# An antibody Fv against a Chloroflexota response regulator

The target came from a Chloroflexota response regulator containing a CheY-like receiver domain and an HTH DNA-binding domain.

Target sequence: MKMIRVLIADDHALVRESVRAILANEGDIEIVATAGNGQEAIDLTASHHPDVVVMDISMPKMDGIHATEIIHSKQESTGIVILSMHVNAALIQQALRMGARGYVLKRQVTDELPKAIRAAYLGDVFLSSAIPASYLPR

Starting Fv: VH: EVQLVQSGAEVKKPGSSVKVSCKASGGDFRYYSISWVRQAPGQGLEWMGAILPIFGKTNYAQKFQGRVTITADESTSTAYMELSSLRSEDTAVYYCARALRGLASLKYWGQGTLVTVSS VL: NFMLTQPHSVSESPGKTVTISCTRSSGERLYSYIQWYQQRPGSAPTTVIYESSKRLSGVPDRFSGSIDSSSNSASLTISGLKTEDEADYYCQSADVDRLSLIFGGGTKLTVL

Predicted starting complex, target first:
């Protein structure tokens, strides 16, 4: 039986299918819902109670950082892993301040996403290996 | 506001089982993990496992896999830890602790339950 | 698999500052949270620091936590030591690969 329930929020079907494929070999991880935008992610998180949300921060209508803040404020027990193309200190720091427990670069998703999901499930933090430690908020 | 009250001390014979309870009050029991942590006399803290009540999800330390069973009853807001095949080295104080979020940060601690295993 | 290593004991005089280290065993540098717990004799543990540097409500501001990712270690610093700070202190982190928690061995702080 799979233990970690995950919601994927990204407006690109190819990204959602890539994440599904990466996680298919993880015996402890289950995808319970997918969302195409930030508002859907908020709504589906409230109804499905996932353990972890994988959130693309550049989705249309409501950006992923704003959705992260809302989900964190309403369901503090849900871990949030940001998925992003960008290594940007201000963006990373803002995501962490808003409640994200992970920031994974899309180019590293195959190697790092399962670990980030497990860390977020535990209430720990994970940053992609390409992100300098100096970008962490203190 | 959150309080964890554990069942009373127990004396057990080797080979038997013990089941310790942990009743939570003052919070939403369903969405927060309850961990079990033990401490043998003069020793450090040792994590045994945890449960997330809403889905009955359990995580066990490898050392205790097969001997420990952690359960939860949402209707009474009570978590239970059962340890089987008791040995003298299982003599310890057993604590429950509720996480702040996820599993990693334990915020509220029960008062502890002394379990003594002797012939 | 990793271990958290703490000194077995530390001592310092009232009013002084003490630092208790917590070092994760070899191999990987991880951006990982460290928690700190205080346990006075005969009592249940209480939480002092969570998420490496945040004090739990009610913990005096003379307690501080920090992390040094370059040395894969964390520190609990207690300034202005008081005799009531005499206790055992445990660091704790998560083992992501095993979905479990790891405690350090504990440090006995003596205030002389």

HC and LC mark the binder's heavy and light chains, residues without either label belong to the target, and numbering is sequential along each chain. All structures and binding outcomes here were computed, not measured.

The site centred on the stretch from R118 to V125. In the starting model, HC L103 and HC A104 made backbone hydrogen bonds with L122, while LC V96 and LC L99 lay against the same residue. On one flank, CDR-H2 reached M3, R5 and D51. On the other, LC E51 formed a salt bridge with target R101. Each variant was built on the best design up to that point, called the template.

## Around L122 and D124

The first variant combined HC N59W with LC V96F. The asparagine had hydrogen-bonded to Y121, and the valine had sat among K115, R118, A119 and L122. The predicted grip on the target was loosened greatly. HC W59 met Y121 without the hydrogen bond, LC F96 traded K115 and L122 for F126, and the Fv shifted, losing contacts with H49 and R5. Probably at least one ring was too bulky for its place.

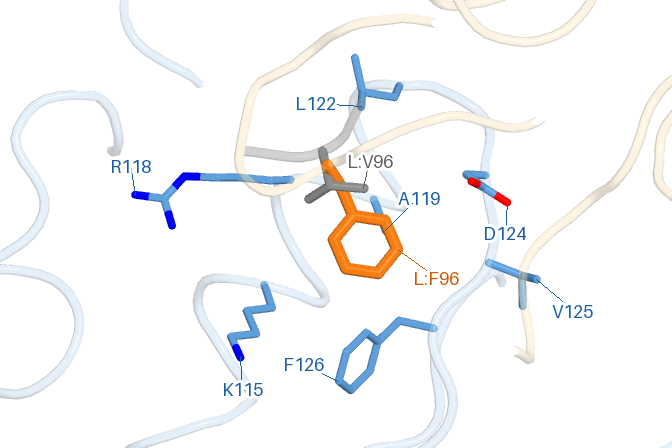
LC V96F near R118, A119, L122 and F126, with the old side chain in gray, the new one in orange and target residues in blue. In every panel, a dashed line is a polar contact in that particular model; the discussion ignores those that don't recur across predictions.

HC G102, in CDR-H3, had only grazed S77 and the Y121 to G123 segment, while LC E51 had paired with target R101. With HC G102N and LC E51Q applied, binding was expected to weaken sharply. No reliable bound arrangement emerged, so there were no new contacts to read. Crowding where the glycine had been and loss of the salt bridge were both plausible causes.

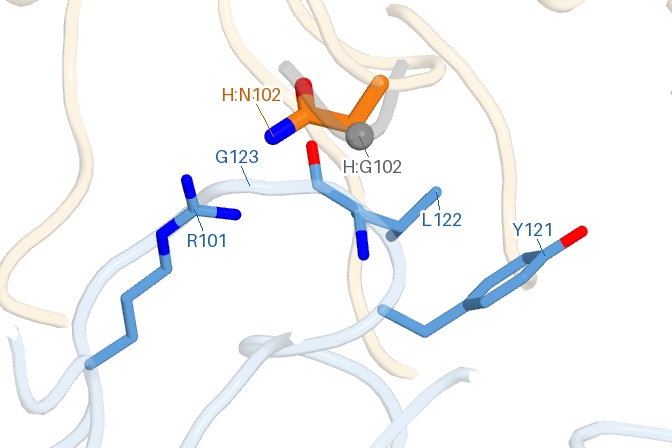
HC G102N beside target R101, Y121, L122 and G123.

HC Y31T and LC Y33R replaced two tyrosines. The first had rested on H49; the second had covered D124 and V125, its backbone bonding to D124. Compared with the template, this variant showed a large loss of predicted affinity. The Fv could not be placed with confidence. An arginine so near target R101 might have been repelled, though the two changes could not be separated.

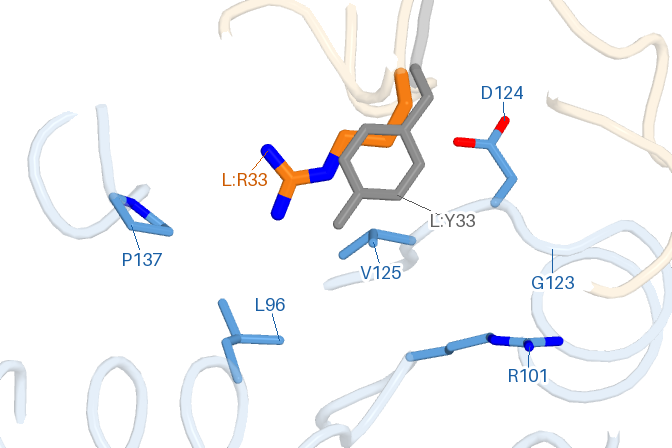
LC Y33R with target R101, G123, D124 and V125.

LC V96W and LC L99F both fell in CDR-L3, where the valine had lain along the helix from K115 to L122 and the leucine had touched I4, R118, Y121 and L122. The modelled hold became much looser. No trustworthy pose was available to explain it, but this patch may have lacked room for two aromatic side chains.

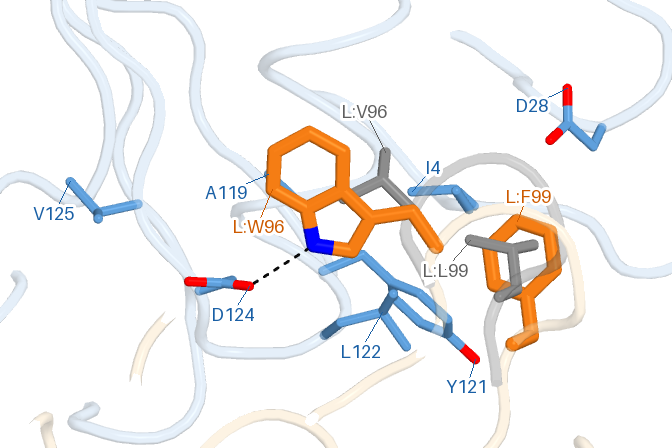
LC V96W and LC L99F near I4, A119, Y121 and L122.

## The edges at H49 and R138

Still on the starting design, HC F55N replaced a ring that had leaned on R5, and HC L100N changed a residue with no lasting target contact. With both applied, binding was predicted to strengthen, and this variant became the template. HC N55 only brushed D51, and HC N100 made no steady contact. Elsewhere, HC R101 gained H72, HC A104 gained D124 and LC Y33 gained target R101, while HC Y31 left H49 and LC A94 left L122. The benefit may have come indirectly, through resettling of the loops.

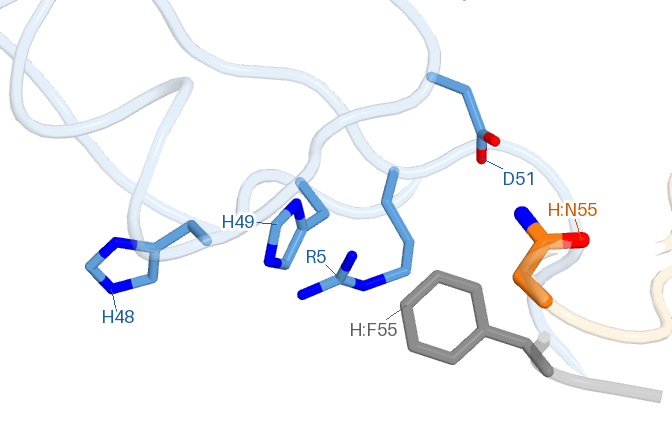
HC F55N near R5, H48, H49 and D51.

Next came LC S53W and LC S100E. The first serine had made no consistent contact, and the second had just reached L122. Relative to the template, the variant showed a gain in computed affinity, and both changes were carried forward. LC W53 lay against R138, LC E100 had no steady partner, and LC L99 picked up Y121, although LC A94 lost D124. An indole suits the flat, charged end of an arginine, which could account for part of the gain.

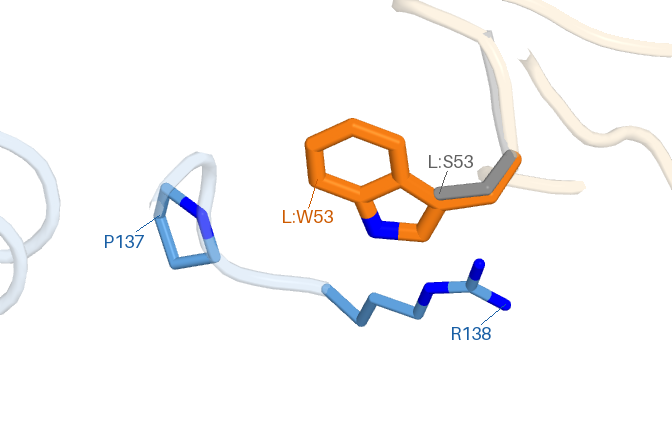
LC S53W beside P137 and R138.

## Target R101 and the surface around Y121

HC N59F was paired with HC R101D. The asparagine had touched and hydrogen-bonded to Y121. The arginine had rested against H72 and target R101, despite the like charge, and bonded to the backbones of E76 and G99. The predicted grip slackened severely. HC D101 did form a salt bridge with target R101, but those backbone bonds disappeared, and HC F59 kept only packing with Y121. The new charge pair apparently could not repay what was lost.

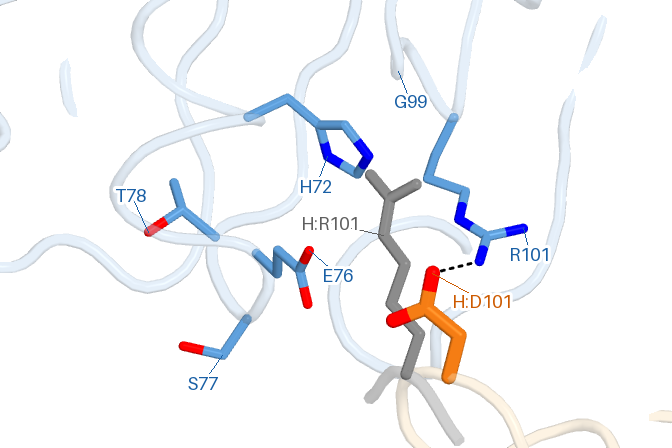
HC R101D among target H72, E76, G99 and R101.

LC R29 had touched S129 and bonded to its backbone, and LC L99 had spanned I4, R118, Y121 and L122. With LC R29I and LC L99I, the association was expected to weaken. LC I29 let go of S129, LC I99 no longer reached I4, and LC S32 lost its bond to D124. Packing gained elsewhere seemingly did not compensate, and even moving the leucine's branch point may have mattered.

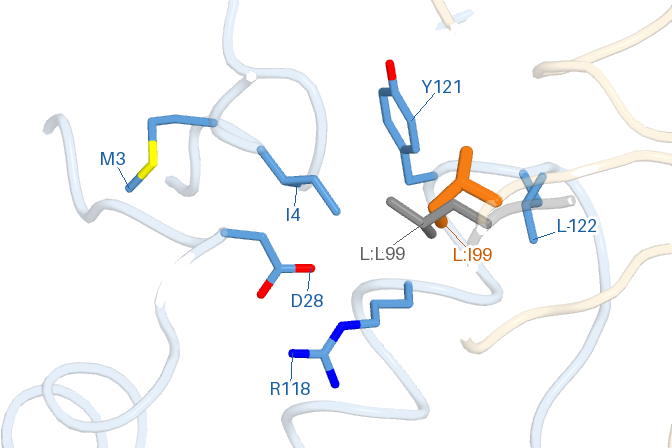
LC L99I with I4, R118, Y121 and L122.

HC L103F and LC L99W enlarged two leucines that had both touched L122, the former also through a backbone hydrogen bond. Against the template, the variant showed a steep drop in modelled affinity. HC F103 preserved its contacts, while LC W99 exchanged R118 for K2, and both HC K57 and HC N59 came away from Y121. The tryptophan may have displaced CDR-H2 from that tyrosine.

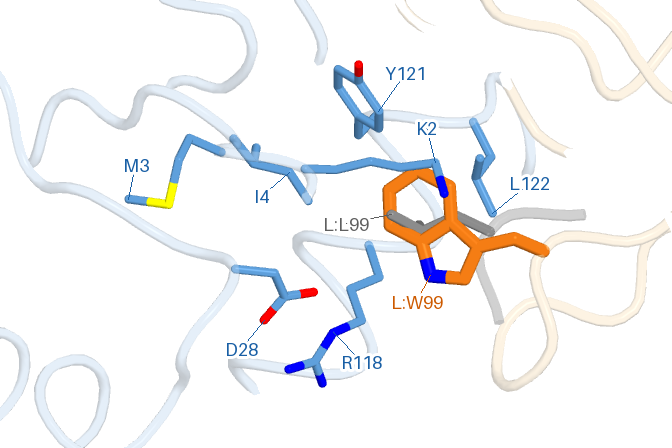
LC L99W near K2, I4, R118, Y121 and L122.

The binder was then altered by HC K57I and LC W53N. The lysine had formed a salt bridge with D51, bonded to the M3 backbone and touched Y121; the tryptophan had covered R138. Its computed hold was loosened greatly. HC I57 touched only K2, and LC N53 scarcely reached R138. Removing a polar partner from D51 was a likely cost, possibly compounded by the missing ring.

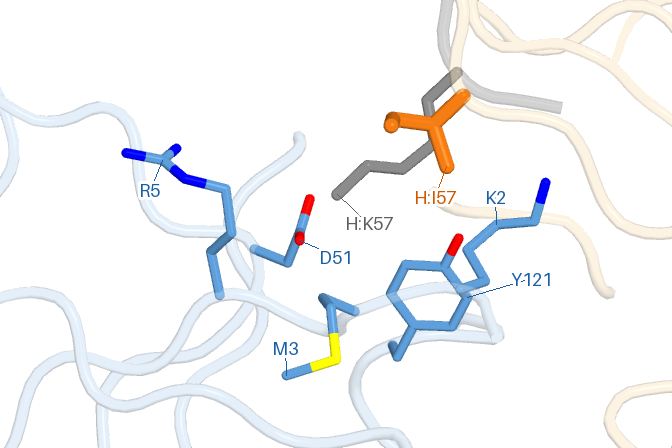
HC K57I with K2, M3, D51 and Y121.

HC R101Q and LC L99H replaced the arginine that had bonded to E76 and G99 and the leucine that had bridged I4 and the L122 helix. With these applied, binding was predicted to weaken. HC Q101 hydrogen-bonded to target R101 and the T78 backbone, while LC H99 left the helix for M1, I4 and D28, bonding to the last. These polar contacts were probably worth less than the interactions they replaced.

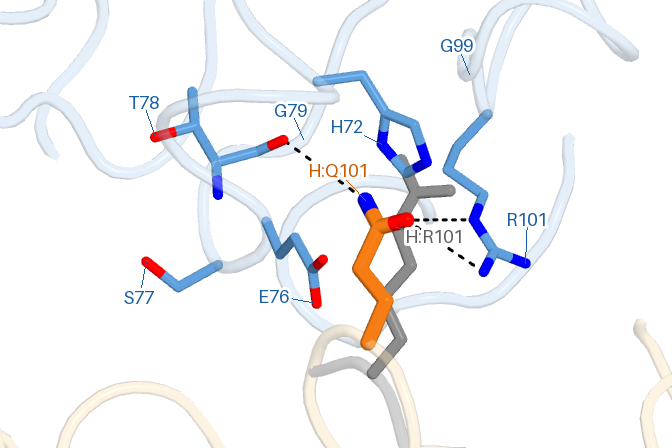
HC R101Q among target E76, T78, G99 and R101.

## D51 and the Q75 loop

HC Y31K came with HC K57T. By then the tyrosine only skimmed S77, whereas the lysine still engaged M3, D51 and Y121. Compared with the template, the variant gained predicted affinity, and it took over as template. HC K31 bonded to the K74 backbone, lay against Q75 and bonded to it through its own backbone. HC T57 hydrogen-bonded to D51, while HC I54 and HC N55 settled onto H49. The shorter side chain may have let CDR-H2 approach while still satisfying D51, as isoleucine could not, though neither change was tested alone.

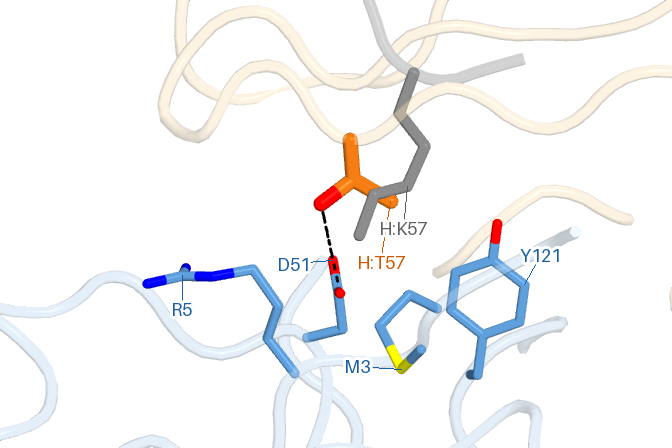
HC K57T near M3, R5, D51 and Y121.

HC K31R changed the lysine now engaging K74 and Q75, and LC R98E reversed the charge of a residue whose backbone had bonded to K2. The predicted grip stayed about as it was, and the template was retained. HC R31 kept the lysine's contacts and added a backbone bond to S77, while LC E98 lost K2. Either both effects were small or they cancelled.

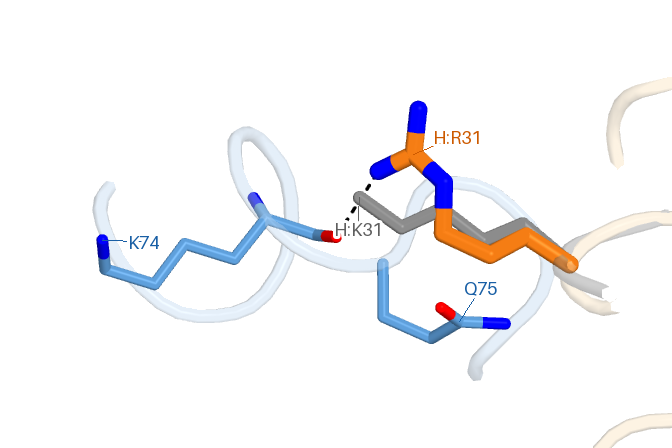
HC K31R beside K74 and Q75.

## G123 and R138

HC A104 had shared a backbone hydrogen bond with L122, and LC W53 had rested on R138. With HC A104L and LC W53P, binding was expected to persist essentially unchanged, so neither was kept. HC L104 preserved the bond and added packing against G123 and D124, while LC P53 lost R138 and HC G102 lost a backbone bond to S77. The added packing may have offset those losses, or the R138 contact may have been worth little.

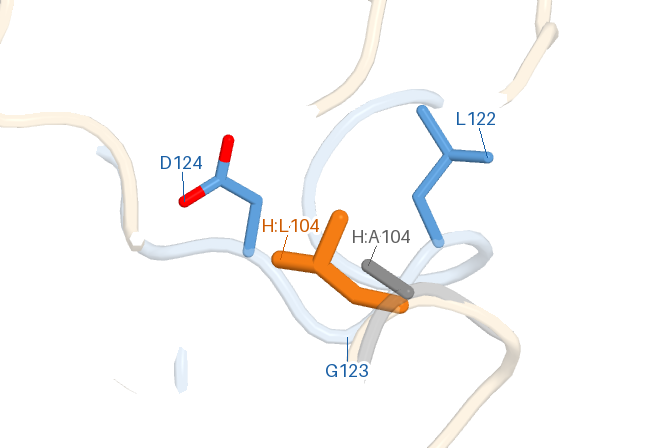
HC A104L with L122, G123 and D124.

## The whole interface

The best design carried HC Y31K, HC F55N, HC K57T, HC L100N, LC S53W and LC S100E. Its interface was modelled with confidence, and its predicted binding was far better than that of the starting Fv.

Final Fv: VH: EVQLVQSGAEVKKPGSSVKVSCKASGGDFRKYSISWVRQAPGQGLEWMGAILPINGTTNYAQKFQGRVTITADESTSTAYMELSSLRSEDTAVYYCARANRGLASLKYWGQGTLVTVSS VL: NFMLTQPHSVSESPGKTVTISCTRSSGERLYSYIQWYQQRPGSAPTTVIYESWKRLSGVPDRFSGSIDSSSNSASLTISGLKTEDEADYYCQSADVDRLELIFGGGTKLTVL

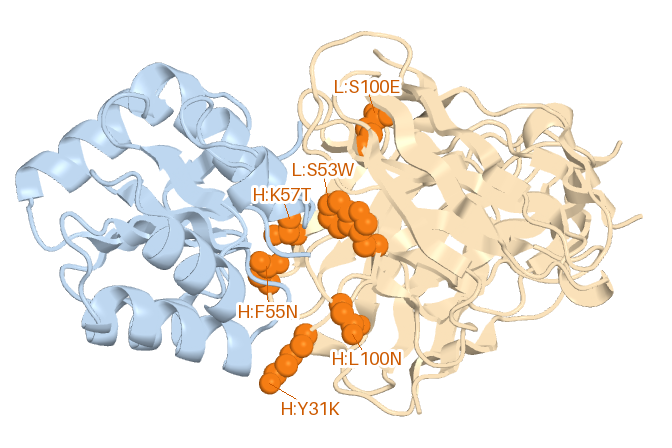
The final complex, with the target in pale blue, the binder in pale orange and side chains that differ from the start as orange spheres.

Because changes came in pairs, preferences at single positions remained inferences. At the centre, the predictions favored backbone bonds from HC L103 and HC A104 to L122, with modest aliphatic side chains alongside at LC V96 and LC L99. Around that core they favored keeping HC N59 for Y121, HC R101 for the G99 backbone, the small HC G102, aromatic LC Y33 over D124 and V125, and acidic LC E51 opposite target R101.

Toward the edges, they favored small polar residues, HC N55 and HC T57, facing H49 and D51, and a long basic side chain at HC 31 by the Q75 loop. LC W53 suited R138 but appeared replaceable. They argued against aromatic rings at HC 59, LC 96 or LC 99, a hydrophobic residue at HC 57, and giving up HC R101 merely to relieve a like-charge contact.